# Interface substitutions in a minibinder against Hef nuclease

## The target surface

The binder covered a surface of Hef nuclease from Bacteroidota where beta strands met helices and loops. Nonpolar side chains lay among histidines and other polar groups, and the three-helix minibinder reached them mainly through its first two helices.

Target sequence: MTEYPKAIKFKYPWRKYQLRVLEELQEHLKDGHLHVVAPPGSGKTVLGLEVAIRINKPTLILSPTRAIRNQWIQRFCELFLQSDTVPDWISRDIRNPKFITVATYQGMHAACSDQDPNGADSNLNLILKGLKSQKIGTIVVDEAHHLKNEWCHTLINIKKKLNPTIVGLTATPLTMSLQQNGSAIWTSTAP

Starting binder sequence: DELSEIMNDIKKVIKKYSDDEEERKGFLYLMFVIITSSKDEEEIIKRLKKFLKEAEKYLKKKKKQ

Folding the sequences together gives this model.
Amino acid sequence: MTEYPKAIKFKYPWRKYQLRVLEELQEHLKDGHLHVVAPPGSGKTVLGLEVAIRINKPTLILSPTRAIRNQWIQRFCELFLQSDTVPDWISRDIRNPKFITVATYQGMHAACSDQDPNGADSNLNLILKGLKSQKIGTIVVDEAHHLKNEWCHTLINIKKKLNPTIVGLTATPLTMSLQQNGSAIWTSTAP
Amino acid sequence: DELSEIMNDIKKVIKKYSDDEEERKGFLYLMFVIITSSKDEEEIIKRLKKFLKEAEKYLKKKKKQ
Repeated sequence: MTEYPKAIKFKYPWRKYQLRVLEELQEHLKDGHLHVVAPPGSGKTVLGLEVAIRINKPTLILSPTRAIRNQWIQRFCELFLQSDTVPDWISRDIRNPKFITVATYQGMHAACSDQDPNGADSNLNLILKGLKSQKIGTIVVDEAHHLKNEWCHTLINIKKKLNPTIVGLTATPLTMSLQQNGSAIWTSTAP
Repeated sequence: DELSEIMNDIKKVIKKYSDDEEERKGFLYLMFVIITSSKDEEEIIKRLKKFLKEAEKYLKKKKKQ
């Protein structure tokens, strides 16, 4: 399985601001990194899922907590698949990646840091091999302000190996420009 | 290593000069933007060093006000 189901679509009409964000994002889907700034309660998760569906590649979703990880699965099934059951092509185990794989930052780091009993490969390399075998081409990163240094190292290695599109999501308005350090991509407007 | 050192320095500056949780989250997210929009670790470190100087200058000025 290498693509999202063809009939998949969001259950409800898009709100005006969501349509505006999606229209802007459509022109940037191939940029390799996208950042969505959307207030709490504004459907940030739904926008992230729609972007991942439009990129249309196997997807890894990273979140700060198990509760938020489970919420990503629940919202995808309810609002996009419109199904009461979690299909077998969704995994909560980064050691067993599937078309959609969801993990916490800590779970990703722990899986990459564990020793392989056979000692032939680092666990990082085993995780990367699995993700590459699944052709993971999109990584959604939710609430990235929670990233610890060691988790960033792991993410950098995954990015280097897989060369995925990164989709970052935050509810926090950004307080300064980074023009002198290169461009940051801003995709949110306040209503 | 050098990446971890610069990230720790940025986190120290944020903690020292910002008492607004949303502002701190914003600066941490901007660090993530630099990490994901850079081609390699060398560029990440270079951009984070510049970001540290700019963030410290901005936060110090704001705190005096």

Binder helix 1 faced target N149 and H153, while helix 2 ran from the loop bearing target T172, across H35 and A144, toward I166. None of these binders was made or assayed, and all structures and binding effects were computed. Each mutant was built from and compared with the baseline, the best design up to that point.

## Helix 1 and the two ends of helix 2

S to I at position 4, with F to D at position 27, rendered the binder far less potent in predicted binding. Binder S4 had hydrogen-bonded to target N149 and H153, and binder F27 had rested against target M176. The mutant could not be placed reliably on the target. Losing the serine hydroxyl or putting a charge beside methionine could each have contributed.

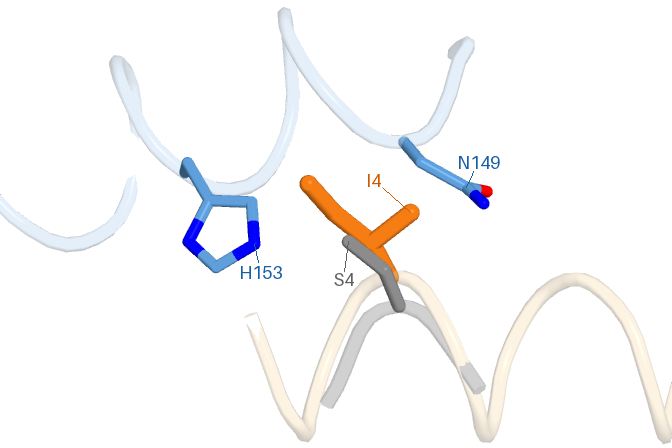
S to I at position 4 near target N149 and H153, overlaid on the earlier pose, with the old side chain gray, the new one orange and target residues blue. In every panel, a dashed line is a polar contact in that particular model; the discussion ignores those that don't recur across predictions.

Swapped into the baseline, T to I at position 36 and I to R at position 44 boosted predicted binding. Binder T36 had hydrogen-bonded to target H35 and touched I166. Isoleucine gave up that bond but packed against target L155, K159 and I166, while its backbone bonded to H33 and K159. Binder R44, like the isoleucine it replaced, lay against target I156. Better nonpolar packing at position 36 plausibly outweighed the losses, which included binder I35's contact with target C152, although neither substitution was tried alone. Both were carried forward.

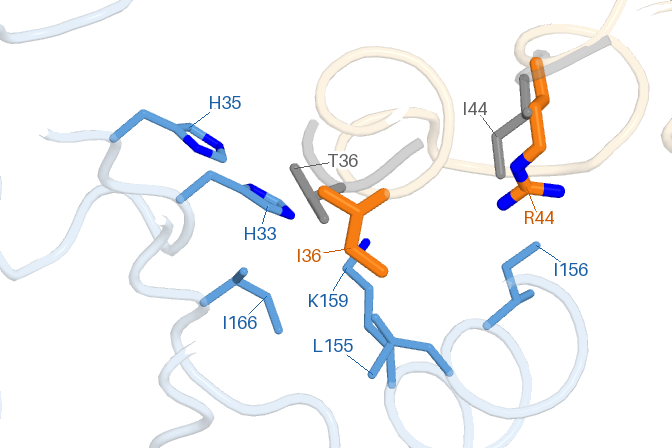
T to I at position 36 and I to R at position 44, with target H33, H35, L155, I156, K159 and I166.

Applied to this new baseline, L to S at position 3 and F to N at position 27 strongly disfavored modelled binding. Binder L3 had leaned on target H153, and binder F27 on target M176. No dependable binding orientation emerged, so a loss of nonpolar packing remained only a possible explanation.

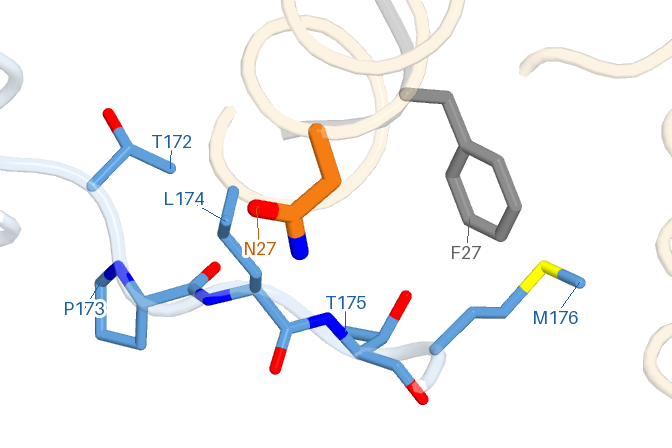
F to N at position 27, overlaid on the earlier pose, beside target T172 through M176.

Given L to E at position 3 and R to Y at position 44, binding was expected to diminish. Binder E3 stayed against target H153 and added a hydrogen bond to it, while binder Y44 still met target I156. The cost may have arisen elsewhere, since binder M7 parted from target C152 and binder V33 from target L178.

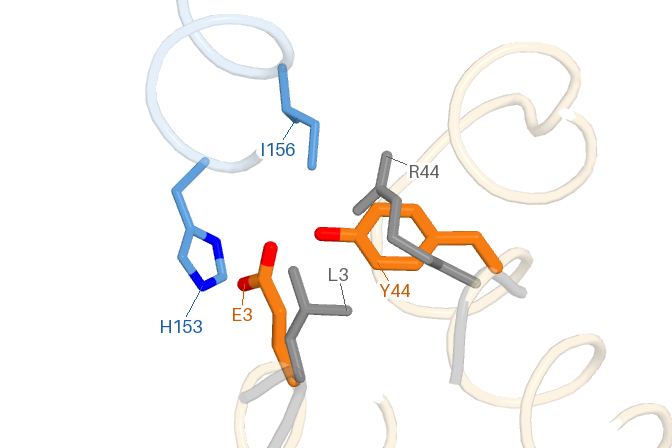
L to E at position 3 and R to Y at position 44, with target H153 and I156.

## The patch around target L155 and I166

Incorporating I to Y at position 36 and K to Q at position 50 sharply reduced predicted affinity. Binder Y36 retained contact with target L155 and I166 and reached H35 and V141, but lost the backbone bond to H33. Meanwhile, binder Y29 stopped packing on target H35, and binder F32 on target V141, suggesting that the large ring crowded its neighbors. Position 50 lost only a glancing contact with target Q180.

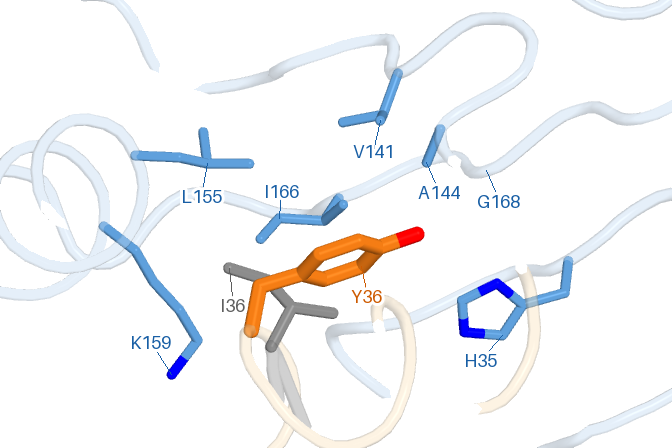
I to Y at position 36, among target H35, V141, L155, K159 and I166.

I to T at position 36, with F to Y at position 51, left the binder less potent in the calculations. The restored threonine kept the backbone bonds to target H33 and K159 but not the packing on L155, K159 and I166. Binder F51 had only grazed target M176, and its replacement found no stable partner. The result was consistent with the isoleucine side chain contributing through hydrophobic contact.

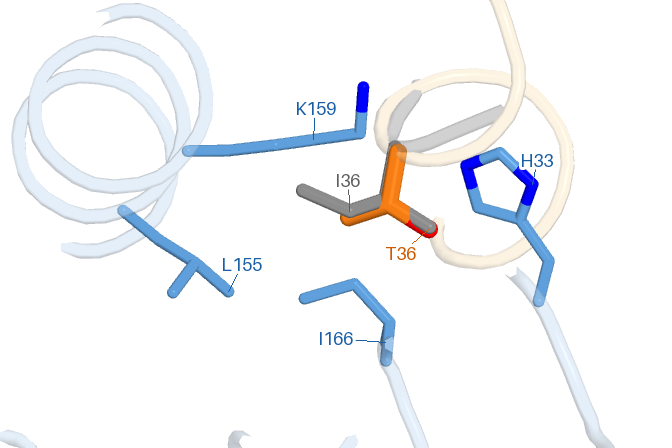
I to T at position 36, with target H33, L155, K159 and I166.

Introduced into the baseline, I to Y at position 35 and I to V at position 36 did not appreciably alter computed binding. Binder Y35 kept the contact with target I156, added C152 and H153, and hydrogen-bonded to H153. Binder V36 lost target L155 and the backbone bond to K159, but packed on H33, K159 and I166. Valine may have been adequate, or tyrosine may have offset its shortfall. Neither was retained.

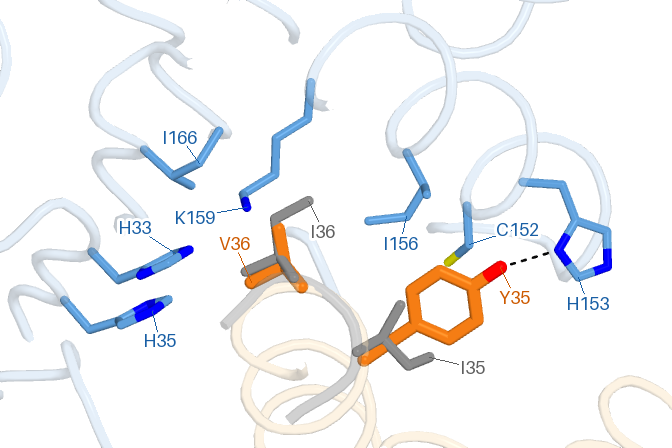
I to Y at position 35 and I to V at position 36, with target H33, C152, H153, I156, K159 and I166.

## Target H35 and the T172 loop

Applied to the baseline, M to T at position 7 and Y to L at position 29 disfavored predicted binding. Binder T7 traded packing on target N149 and C152 for a hydrogen bond to N149. Binder Y29 had bonded to target H35 and packed on H35, A144, G168, T170 and L174. Leucine, unable to form that bond, settled against target V141, E143 and G168 through T170. The binder also shifted, bringing its E22 near target E143, where the like charges probably repelled.

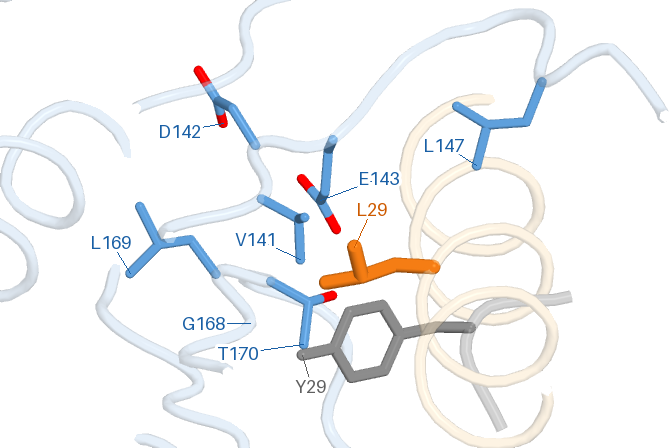
Y to L at position 29, with target V141, E143, G168, L169 and T170.

Given N to G at position 8 and E to W at position 22, expected binding was essentially unaltered. Binder N8 had hydrogen-bonded to target N149, which glycine scarcely reached. Binder W22 replaced the glutamate's bond to target T172 with packing on P40, A171 and T172. Either these bonds mattered little or the new packing compensated for them. The baseline was kept.

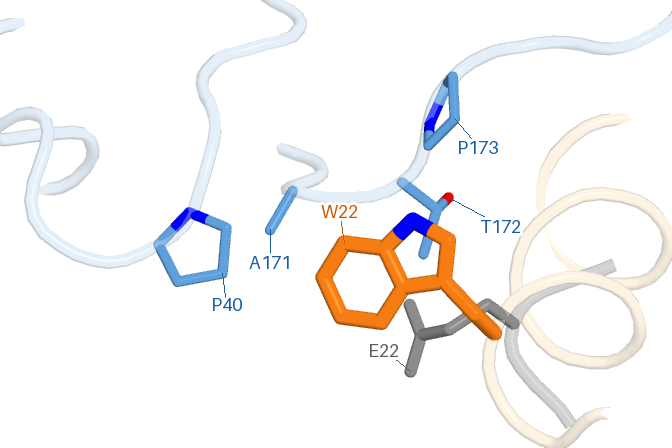
E to W at position 22, with target P40, A171, T172 and P173.

Incorporating E to A at position 22 and A to V at position 55 boosted predicted affinity. Binder A22 lost the hydrogen bond to target T172 and only brushed that residue. Binder A55 had grazed target M176, whereas valine made no persistent contact. The contacts therefore did not explain the gain, though removal of a charge or better packing within the binder was conceivable. Both substitutions joined the baseline.

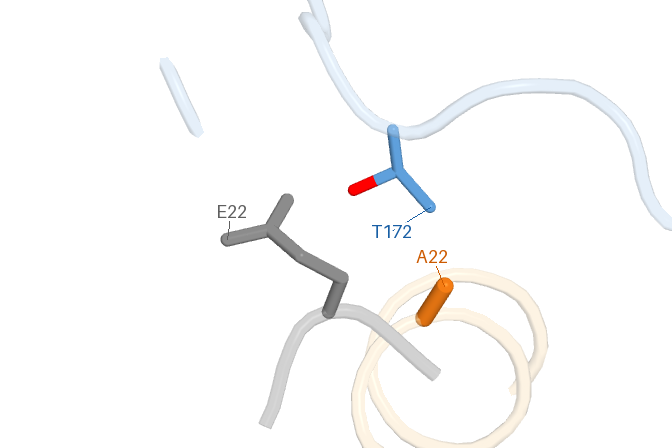
E to A at position 22, beside target T172.

Y to F at position 29, with F to Y at position 51, was predicted to render the binder far less potent. Without its hydroxyl, binder residue 29 still touched target H35 but could not hydrogen-bond to it, and it now reached V141, D142, E143 and L147. Binder Y51 met target L178. The whole binder moved, and helix 1 lost interactions with target N149 and H153, which the new packing apparently failed to repay.

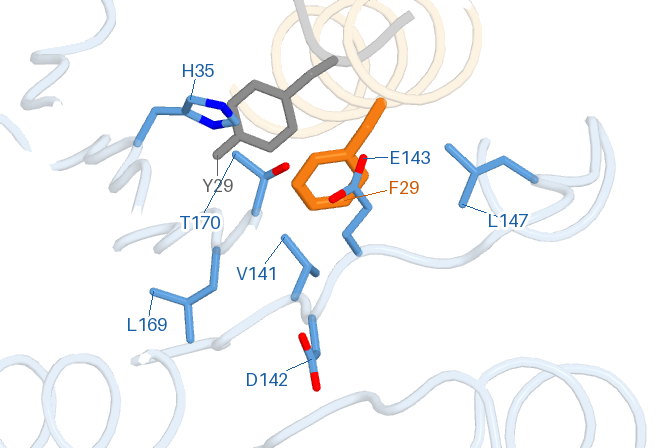
Y to F at position 29, with target H35, V141, D142, E143 and L147.

Swapped into the baseline, K to Q at position 25 and Y to F at position 29 impaired modelled binding. Binder Q25 preserved the packing on target H145 and T172 and gained a bond to T172. Binder F29 kept the tyrosine's packing partners and added target L169 and L174, but again lacked the bond to H35. With the packing preserved, the missing hydroxyl was the likeliest cause.

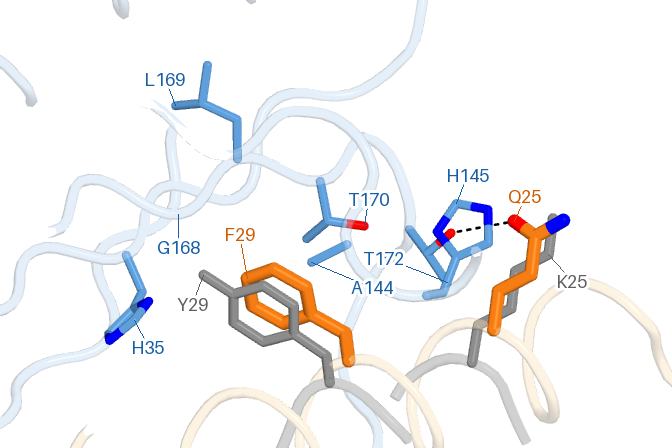
K to Q at position 25 and Y to F at position 29, with target H35, A144, H145, T170 and T172.

Applied to the baseline, Y to H at position 29 and Y to L at position 58 disfavored computed binding. Binder H29 still hydrogen-bonded to target H35 and touched G168 and T170, but no longer packed on H35 or A144. Neither residue at binder position 58 engaged the target consistently. This suggested that the bond was insufficient without the larger ring.

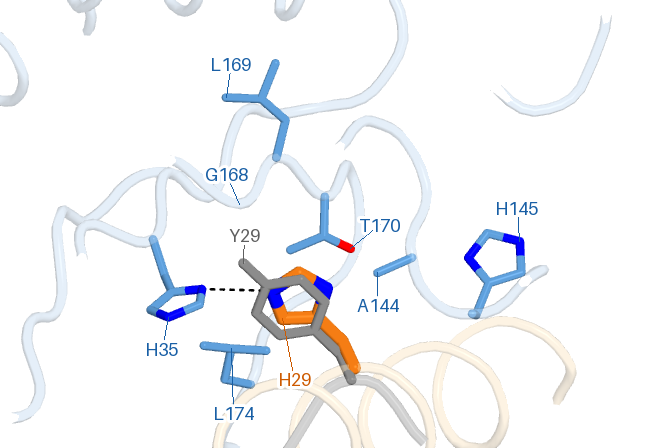
Y to H at position 29, with target H35, A144, G168 and T170.

## The middle of helix 2

Given F to L at position 27 and V to E at position 33, binding was expected to be greatly diminished. Binder L27 touched target M176, which phenylalanine no longer did steadily in this baseline. Binder E33 kept valine's contact with target H35 and added a hydrogen bond. These gains did not account for the decline, which may have reflected the cost of partly burying a carboxylate.

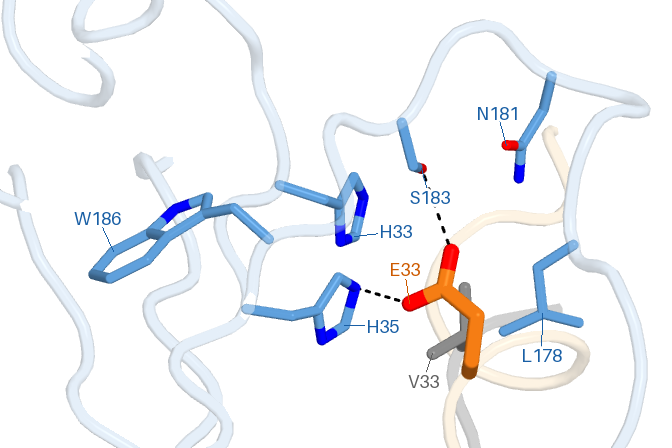
V to E at position 33, with target H33, H35, L178 and W186.

Incorporating F to E at position 32 and R to F at position 44 severely reduced predicted affinity. Binder F32 had nestled among target H35, V141, A144, L147 and L155, while binder R44 lay against target I156. The mutant's placement was too uncertain to assign contacts. A charge facing that largely hydrophobic pocket was the more plausible cause, though position 44 could not be excluded.

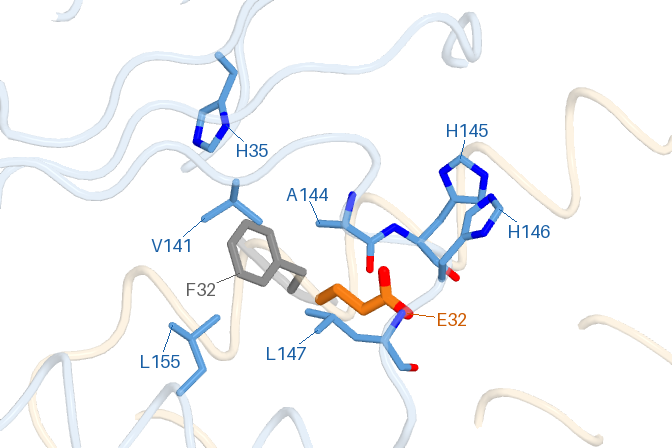
F to E at position 32, with target H35, V141, A144, L147 and L155.

L to S at position 28, with Y to Q at position 29, rendered the modelled binder far less potent. Binder S28 still touched target H145, as leucine had. Binder Q29 bonded to the backbone of target A144 and kept contact with T170, but lost H35 and G168. A flexible amide seemed a poor replacement for the phenol ring, and the smaller serine may have added to the loss.

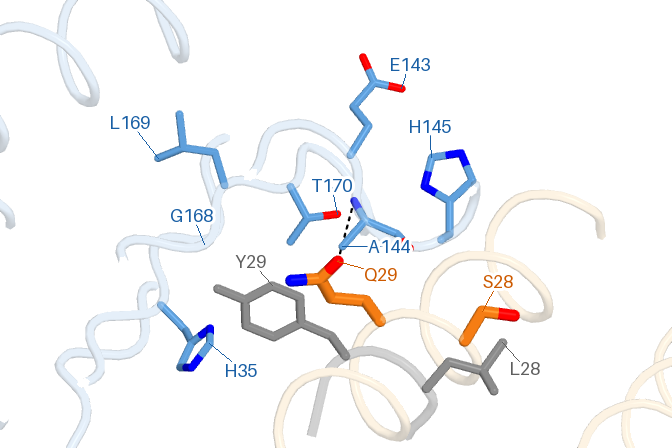
L to S at position 28 and Y to Q at position 29, with target H35, A144, H145, G168 and T170.

## The interface as a whole

The best design carried T to I at position 36, I to R at position 44, E to A at position 22 and A to V at position 55. It was predicted to bind better than the starting design, and its interface was modelled with confidence.

Final binder sequence: DELSEIMNDIKKVIKKYSDDEAERKGFLYLMFVIIISSKDEEERIKRLKKFLKEVEKYLKKKKKQ

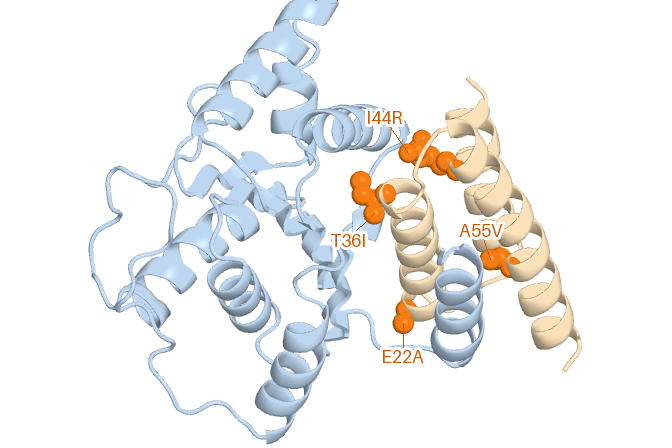
The final complex, with the target pale blue, the binder pale orange and side chains that differ from the start shown as orange spheres.

The predictions favored an interface carried by binder helix 2, although the paired substitutions left each position's role an inference. Position 29 did best with tyrosine, which combined a hydrogen bond to target H35 with ring packing on H35, A144, G168 and T170. Position 32 appeared to need a large hydrophobic side chain, position 33 a small nonpolar one, and position 36 a branched aliphatic one against target L155 and I166. Binder L3, S4 and M7 supported this core at target N149, C152 and H153, while position 22 did not need its hydrogen bond.

The predictions disfavored mutants with acidic residues at binder positions 32 or 33, tyrosine or threonine at 36, small polar residues at 27, or any tested replacement of Y29. Added hydrogen bonds at the edge of the site were no assurance of stronger predicted binding.